Side-chain replacements in a minibinder directed at a Xenorhabdus phage integrase SAM-like domain

The starting design was a 77-residue helical minibinder modelled against a phage integrase SAM-like domain-containing protein from Xenorhabdus. No laboratory measurements were made: all structures were computed, and each effect was judged from a model's assessment of the predicted interface.

Target sequence: MLRRAEKISWDELLEEYFRSHMLRPTTKRSYDEVKRGFVNFMGETMLPEEVTHRDVLRWRCYLLGQKKQSVHSWNNKVVHLWAIFNFGIEKRLLPNSQNPFNGVTGKK

Starting binder sequence: NKILKKIAKRFIKYLKSGKKKEAEFILSSLKAYLEKNEDDDEDSDYAEAVYHVLQAMKKNPASLDQGAKILLDFLDQ

Folding the sequences together gives this model.
């Protein structure tokens, strides 16, 4: 278990995820791009542990409403970030009790 | 992708009914497909994302319901 007083950064969380999973280079790039898009929306100073369910819903409204991205594109982003947060919570790298990406997918 | 959706549904059914060996076979088959397919396209990215969500659901049963919802919504295109 990582040290209790340290707060994991986005880059550290992704590095741990990539260390634990055998991913092709293009797949790693997809995870990085999805993470970058979320961090750009939330702000560079937000840590993974600070993400709330409401933050995720705000991002969904922005992507679907303003950027006119498809529900399919949104669900793809959710798959990536849900997997990262599930891993972080399971490994106790994040203190969260629930994954903030639970239940946020859409239907077409 | 209809094929990935069928694979995911079958995996979820096996895992929920306690058929761990059958679920593991599906994971192994999908992993073998991904290792053989070196294409750098959207279908390959979809298959790899599916594989990792299925793997997470197998490893942590508490995530099964939420993982299944997310995965099936993603594949329902």
């Amino acid at each position: 278990m990582l040290r209790r007083a340290e707060k994991i950064s986005w880059d550290e969380l992704l590095e741990e995820y990539f260390r634990s999973h055998m991913l092709r280079p293009t797949t790693k790039r997809s995870y990085d791009e999805v993470k970058r898009g979320f961090v750009n929306f939330m702000g560079e100073t937000m840590l993974p542990e600070e993400v709330t369910h409401r933050d995720v819903l705000r991002w969904r409204c922005y992507l679907l409403g303003q950027k006119k991205q498809s529900v399919h594109s949104w669900n793809n982003k959710v798959v990536h970030l849900w997997a990262i947060f599930n891993f972080g919570i399971e490994k106790r790298l994040l203190p969260n009790s629930q994954n903030p990406f639970n239940g946020v997918t859409g239907k077409k | 992708n209809k094929i990935l959706k069928k694979i995911a549904k079958r995996f979820i059914k096996y895992l929920k009914s306690g058929k761990k060996k059958e679920a593991e076979f599906i994971l192994s088959s999908l992993k073998a497909y991904l290792e053989k397919n070196e294409d750098d396209d959207e279908d390959s990215d979809y298959a790899e994302a599916v594989y990792h969500v299925l793997q997470a659901m197998k490893k942590n049963p508490a995530s099964l319901d939420q993982g299944a919802k997310i995965l099936l919504d993603f594949l329902d295109q």

The binder met the target mainly through helices 3 and 4. An acidic stretch running into helix 3 faced the target's Leu23 to Ser30, and the binder's Lys59, farther along that helix, formed a salt bridge with the target's Glu90. Binder Ser63, in the following loop, rested on the target's Trp82. From helix 4, Ile70 and Phe74 covered a patch around the target's Val79, while Gln66, Lys69 and Asp73 engaged the target loop from Asn102 to Lys107. Each step applied one or more replacements to the best binder so far, termed the parent.

Step 1. With Val53Ile and Asp73Glu, the modelled interface deteriorated, and the parent was kept. In helix 3, Ile53 packed against the target's Val79, which valine had only grazed. In helix 4, Glu73 retained a hydrogen bond to the target's Thr105 but lost both the salt bridge to Lys107 and a main-chain hydrogen bond to Asn75. The extra methylene may have misplaced the carboxylate, although the two replacements were not tested separately.

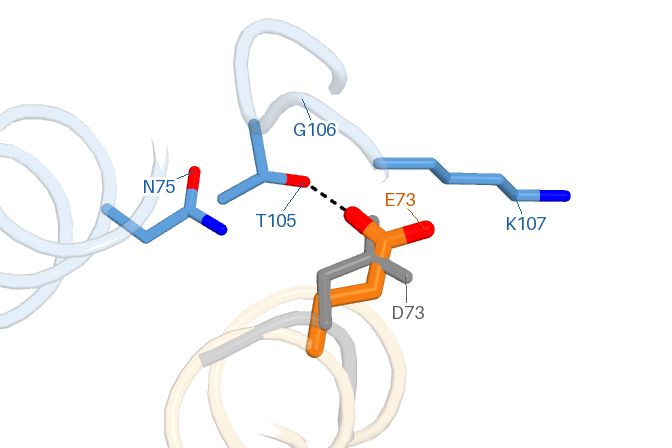
Asp73Glu beside target Asn75, Thr105 and Lys107, with the old side chain in gray, the new one in orange and target residues in blue. Only one of the repeated predictions is pictured each time, with dashes for its possible hydrogen bonds; some don't hold up in repeat predictions, and the text doesn't count them.

Step 2. Glu38Asp, Tyr46Trp and Gly67Asn were together predicted to be strongly deleterious and were discarded. In the parent, Tyr46 of helix 3 packed against and hydrogen-bonded to the target's His72, while Glu38 and Gly67 lay just within reach of the target's Arg24 and Trp82, respectively. The variant could not be placed reliably on the target. Added bulk at position 46 or 67 might have obstructed the fit, but no single cause could be identified.

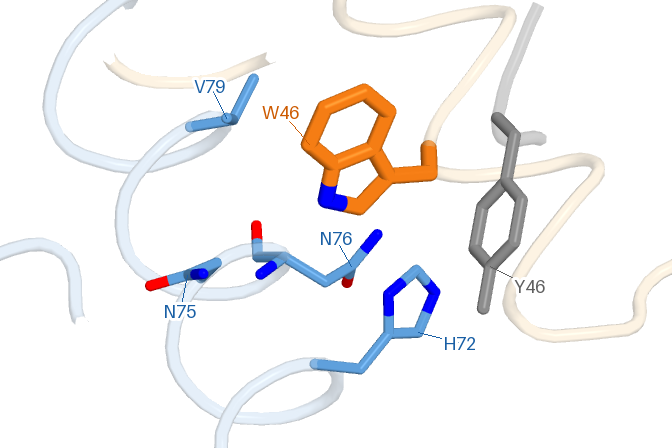
Tyr46Trp with target His72, Asn75, Asn76 and Val79.

Step 3. Ala56Glu, in helix 3, caused the modelled interface to deteriorate and was not retained. Alanine had lightly touched the target's Trp82 and Asn86, whereas glutamate hydrogen-bonded to His21 and Asn86 and packed against Ala83 and Phe87. Elsewhere, binder Asp45 and Asp73 each lost a hydrogen bond. Removing water from a carboxylate in this partly nonpolar site probably cost more than the new contacts repaid.

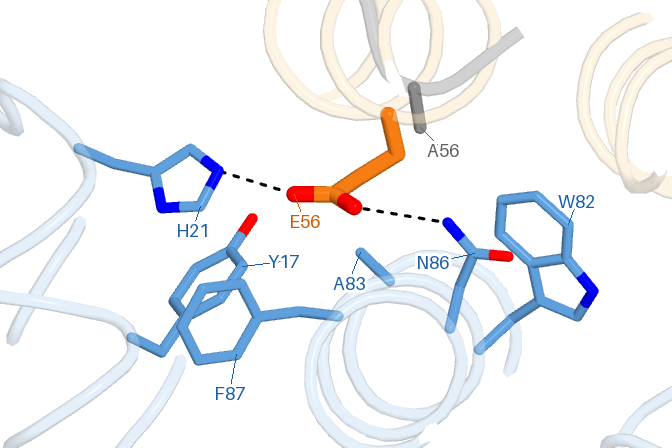
Ala56Glu among target Tyr17, His21, Trp82, Ala83, Asn86 and Phe87.

Step 4. Ser63Val improved the modelled interface greatly, and this variant became the parent. Both residues packed on the target's Trp82 from the loop between helices 3 and 4, but valine offered the indole ring a branched hydrocarbon surface in place of a hydroxyl. Binder Val53 now packed on Trp82 as well, and Asp45 moved its hydrogen bond from the target's Ser30 to Thr26. Better nonpolar coverage of the tryptophan was the likeliest explanation.

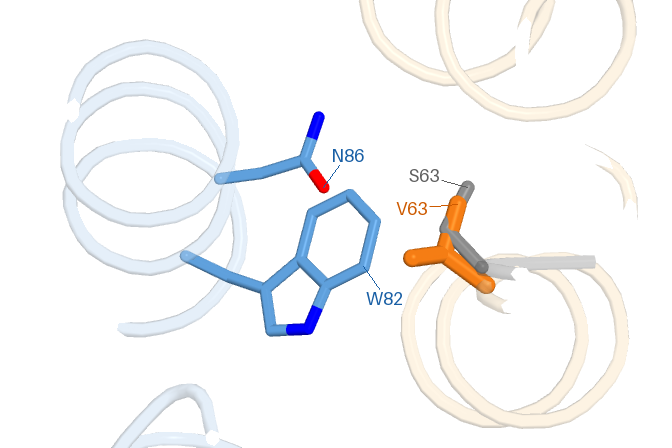
Ser63Val next to target Trp82 and Asn86.

Step 5. The pair Val63Ala and Gln66Glu was predicted to be deleterious, so the parent stood. Ala63 still touched the target's Trp82, though with a smaller side chain. Glu66, in helix 4, preserved glutamine's packing on the target's Asn102 and its hydrogen bond to the Gly103 backbone, and also reached Trp82. Either reduced coverage of the ring or a charge beside it could have been responsible.

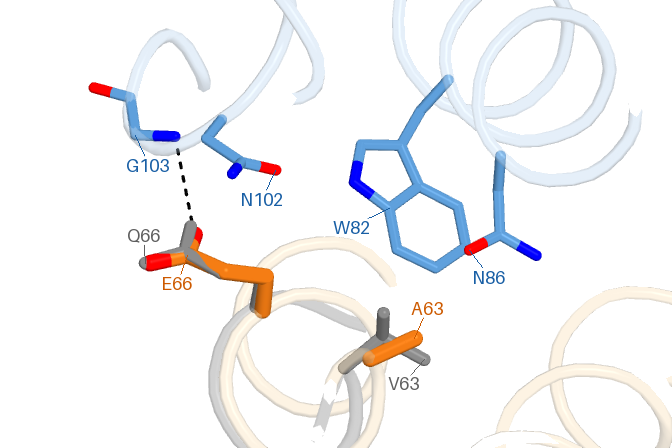
Gln66Glu and Val63Ala with target Trp82, Asn86, Asn102 and Gly103.

Step 6. When Ala49Val and His52Tyr were introduced into helix 3, the modelled interface deteriorated severely, and the variant was dropped. Ala49 had skimmed the target's Tyr31, Val79 and His80. His52 had packed against the target's His21 and Leu23 and hydrogen-bonded to the Met22 backbone. No dependable arrangement of the complex emerged. Tyrosine may have been too long for the histidine's site, but this step could not distinguish the two replacements.

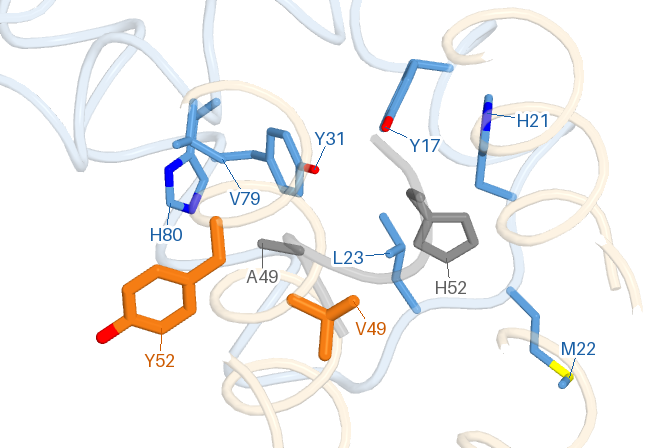
His52Tyr and Ala49Val laid onto the earlier design's pose, near target His21, Met22, Leu23, Val79 and His80.

Step 7. Lys69Gln, in helix 4, was predicted to be neutral and was not adopted. Lysine had packed against the target's Gly103, while glutamine only brushed Gly103 and Thr105. The lysine had no salt bridge to lose, and its packing apparently contributed little.

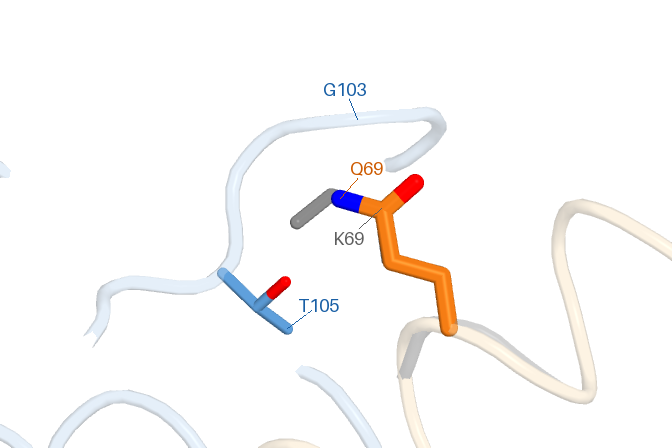
Lys69Gln beside target Gly103 and Thr105.

Step 8. Val63Ile left the modelled interface essentially unchanged, and valine was kept. Isoleucine also packed on the target's Trp82, although binder Val53 lost its packing on that ring and Asp45 its hydrogen bond to the target's Thr26. Either branched hydrocarbon seemed to suit the site, with no advantage from the extra carbon.

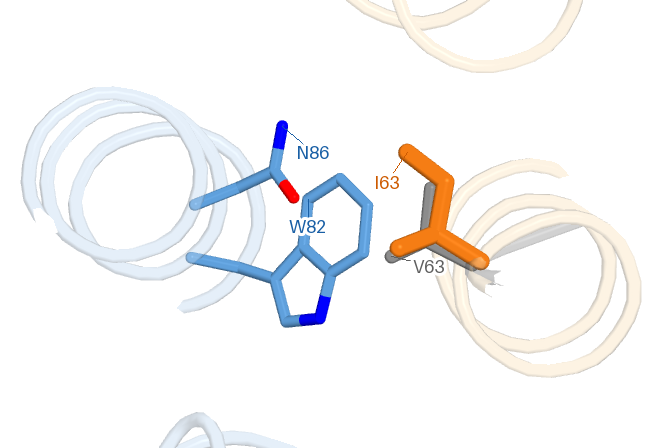
Val63Ile with target Trp82 and Asn86.

Step 9. Asp73Tyr was predicted to be highly deleterious and was rejected. Tyrosine still packed on the target's Thr105, but the hydrogen bonds to Thr105 and Asn75 and the salt bridge to Lys107 all disappeared, and the binder shifted on the target. Taken with step 1, this suggested that the site favored a short acidic side chain able to reach both the threonine and the lysine.

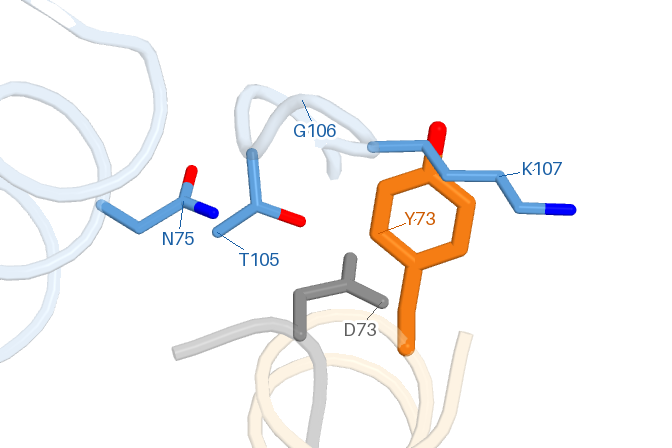
Asp73Tyr with target Asn75, Thr105, Gly106 and Lys107.

Step 10. Ser44Gly and Glu48Asp, both in helix 3, were predicted to be beneficial and were carried forward. Ser44 had hardly reached the target's Arg24, whereas Gly44 hydrogen-bonded to it through the main chain. Asp48 preserved glutamate's packing on the target's Leu23, Arg24 and Thr27 and its hydrogen bonds to Thr27 and the Arg24 backbone. Binder Asp45 gained a salt bridge to Arg24 and contacts with Thr27, while binder Leu34 and Asn37 lost main-chain bonds to the arginine. The smaller residues may jointly have let helix 3 settle closer to this part of the target.

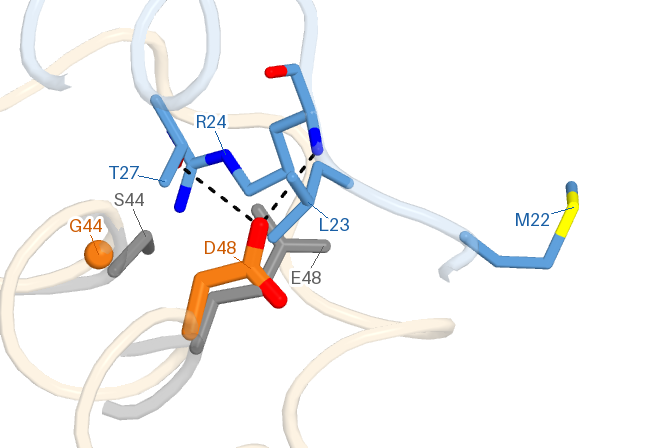
Glu48Asp and Ser44Gly facing target Met22, Leu23, Arg24 and Thr27.

Step 11. Lys69Gln, applied to the new parent, made no appreciable difference to the modelled interface and was set aside. Here lysine had hydrogen-bonded to the target's Thr105 as well as packing on Gly103, and glutamine made only marginal contact with either. That hydrogen bond therefore also appeared dispensable.

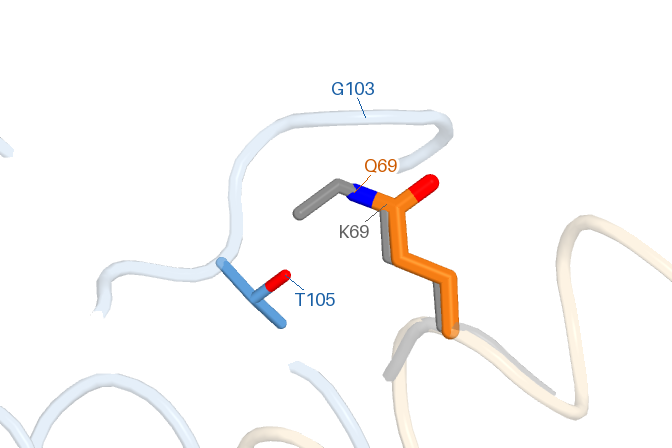
Lys69Gln near target Gly103 and Thr105.

Step 12. Asp40Tyr and Asp48Leu produced a large deterioration of the modelled interface and were discarded. In the loop before helix 3, Tyr40 packed on the target's Thr26 as aspartate had. Leu48, which cannot hydrogen-bond through its side chain, retained only packing on the target's Thr27. The binder moved, and its Asp39, Gly44 and Asp45 all lost their bonds to the target's Arg24. Collapse of this polar network pointed toward position 48, although the tyrosine could have contributed.

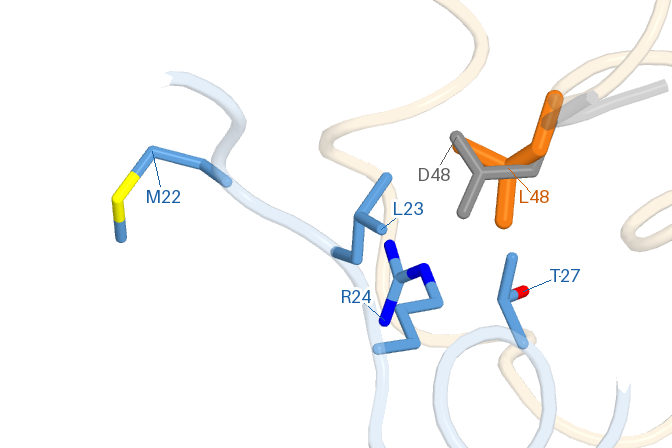
Asp48Leu with target Met22, Leu23, Arg24 and Thr27.

Step 13. The predicted effect of Lys59Arg, in helix 3, was neutral, and lysine remained. Arginine reproduced the packing and salt bridge with the target's Glu90 and avoided the close approach to the like-charged Lys91. Either basic residue appeared adequate, and relieving that repulsion brought no evident gain.

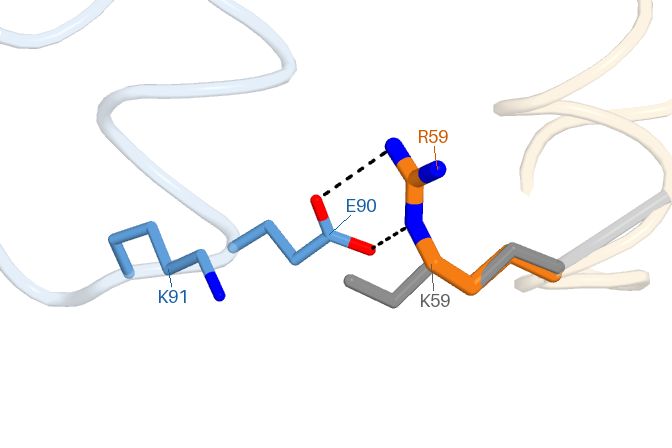
Lys59Arg beside target Glu90 and Lys91.

Step 14. With Asp39Glu, Tyr46Thr and Ala49Val, the modelled interface improved, giving a new parent. Glu39 kept the loop's main-chain hydrogen bond to the target's Arg24. Tyr46 had by now only slight contact with the target's His72 and Asn76, and Thr46 had no persistent partner. Val49 turned alanine's glancing contacts into packing on the target's Val79 and His80. This nonpolar filling was a plausible source of the gain, though it was not isolated. Valine's acceptance here also made His52Tyr the likelier cause of the result in step 6.

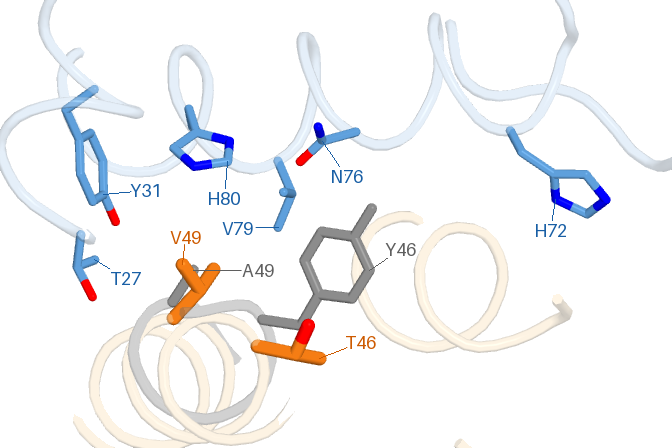
Ala49Val and Tyr46Thr with target Thr27, Tyr31, His72, Asn76, Val79 and His80.

Step 15. Phe74Tyr and Gln77Asn were together predicted to be neutral, leaving the parent in place. Tyr74, in helix 4, packed on the target's Asn76 and Val79 just as phenylalanine had. The terminal Asn77 gained packing and a hydrogen bond with the target's His72, which glutamine had scarcely reached. A bond at a chain end, probably mobile and exposed to water, may add little.

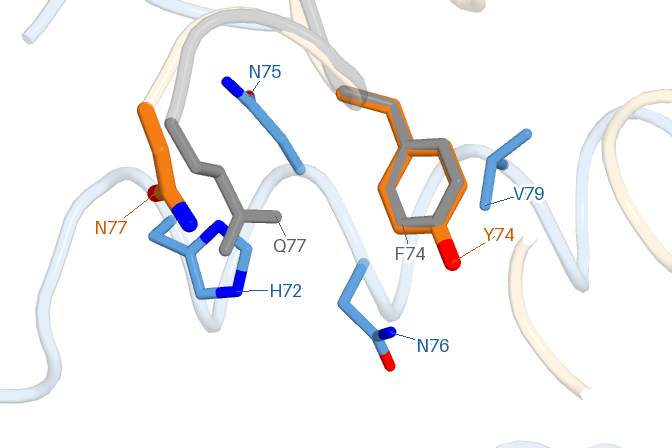
Phe74Tyr and Gln77Asn with target His72, Asn75, Asn76 and Val79.

Step 16. After Asp45His, Lys69Val and Ile70Phe, the modelled interface deteriorated sharply, and none was retained. His45 packed on the target's Thr26 and Thr27 but lacked aspartate's hydrogen bonds to them and its salt bridge to Arg24. Val69 lost contact with the target's Gly103. Phe70 met the same target residues as isoleucine: Val78, Val79, Trp82 and Thr105. Loss of the acid at 45 and crowding at 70 were both plausible causes, since position 69 had already tolerated losing contacts.

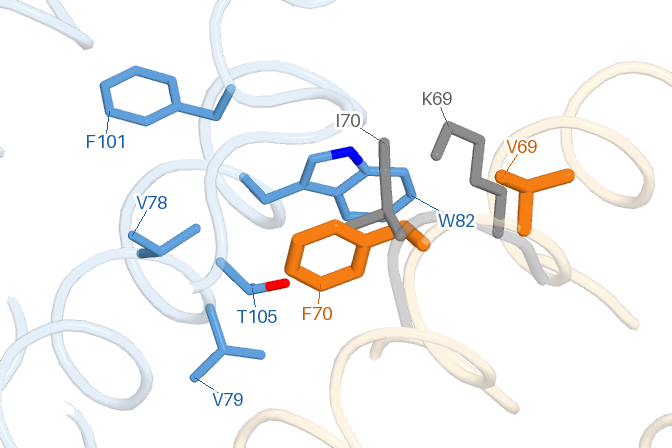
Ile70Phe and Lys69Val near target Val78, Val79, Trp82, Phe101 and Thr105, with the old binder laid onto the new pose.

Step 17. Lys31Arg and Gln66Ser left the modelled interface about the same and were not adopted. In helix 2, lysine had no steady partner, and arginine just reached the target's Met22. Ser66 gave up glutamine's hydrogen bond to the target's Gly103 backbone and only grazed Trp82 and Asn102. The glutamine's contacts thus seemed less important than their appearance suggested.

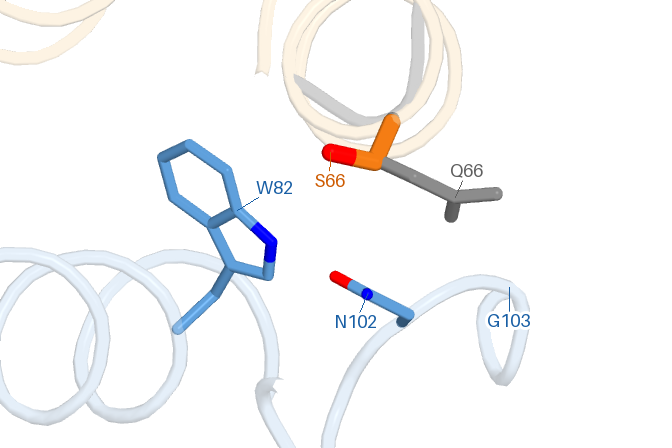
Gln66Ser with target Trp82, Asn102 and Gly103.

Step 18. The combination of Lys31Arg, Lys69Gln and Ile70Ala was predicted to be neutral, and the parent was kept. Arg31 and Gln69 again made only faint contacts. Ala70 packed on the target's Trp82 but no longer on Val78, Val79 or Thr105. Meanwhile, binder Asp41 gained a salt bridge to the target's Arg24, and binder Phe74 packed on the target's Asn75. These gains may have compensated, but the contacts did not clearly explain why so much packing could be spared.

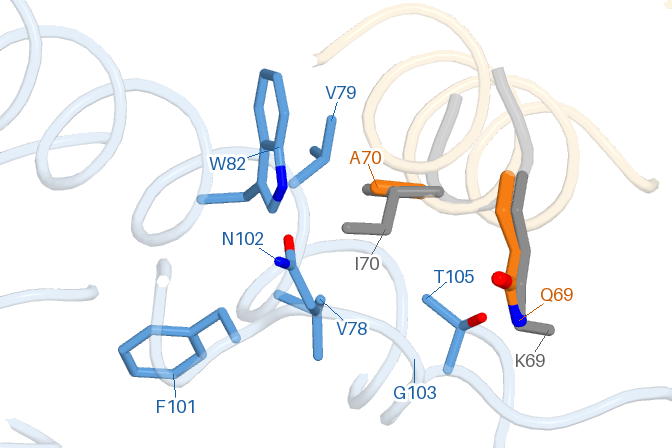
Ile70Ala and Lys69Gln with target Val78, Val79, Trp82, Gly103 and Thr105.

Step 19. Lys69Gln with Gln77Asn neither improved nor worsened the modelled interface, and the parent was retained. Gln69 loosened the contact with the target's Gly103, and Asn77 again hydrogen-bonded to the target's His72. Both observations agreed with earlier indications that these positions were permissive.

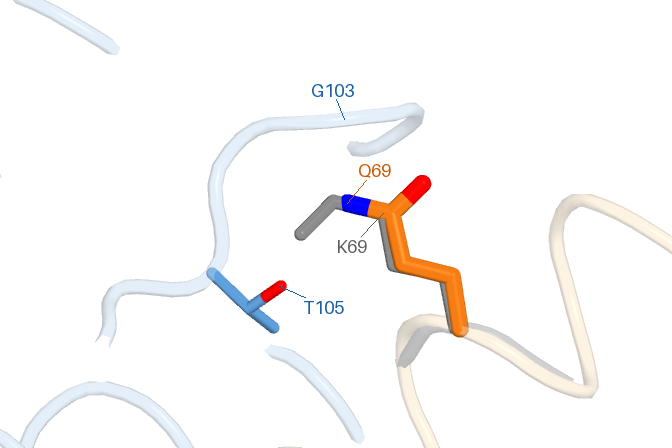
Lys69Gln alongside target Gly103 and Thr105.

The best design was the parent established in step 14, carrying Asp39Glu, Ser44Gly, Tyr46Thr, Glu48Asp, Ala49Val and Ser63Val. Its interface was predicted with confidence and was far better in the model than that of the starting design.

Final binder sequence: NKILKKIAKRFIKYLKSGKKKEAEFILSSLKAYLEKNEEDDEDGDTADVVYHVLQAMKKNPAVLDQGAKILLDFLDQ

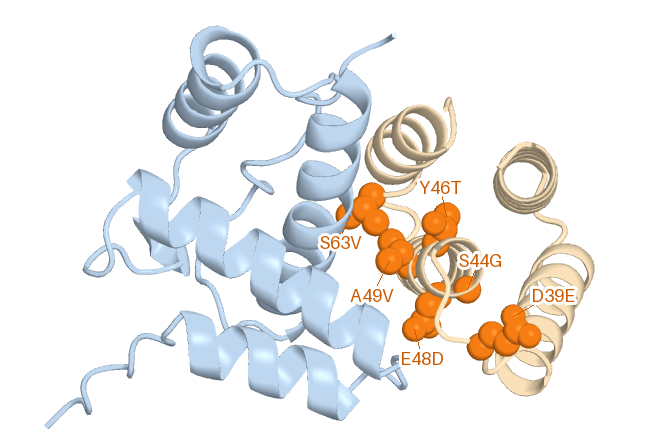
The final complex, with the target in pale blue, the binder in pale orange and side chains differing from the start as orange spheres.

The predictions favored modest hydrocarbon side chains against the target's nonpolar patch, with short acidic residues on either side. The clearest gain came from covering the target's Trp82 with valine at binder position 63, where isoleucine served equally well. Binder Val49, Ile70 and Phe74 completed the packing around the target's Val79, although alanine at 70 and tyrosine at 74 were tolerated in combinations. On one side, binder Asp45 and Asp48, accompanied by Gly44, engaged the target's Arg24, Thr26 and Thr27. On the other, binder Asp73 linked the target's Thr105 and Lys107. The favored designs also kept histidine at 52 against the target's His21 and Leu23, and lysine or arginine at 59 opposite its Glu90. Binder positions 31, 66, 69 and 77 accepted other polar residues with little predicted effect.

The predictions argued most directly against glutamate at binder position 56 and tyrosine at 73. Less certainly, because these came in combinations, they disfavored lengthening Asp73, removing the acids at 45 and 48, shrinking Val63, and placing larger aromatic rings at 46, 52 or 70.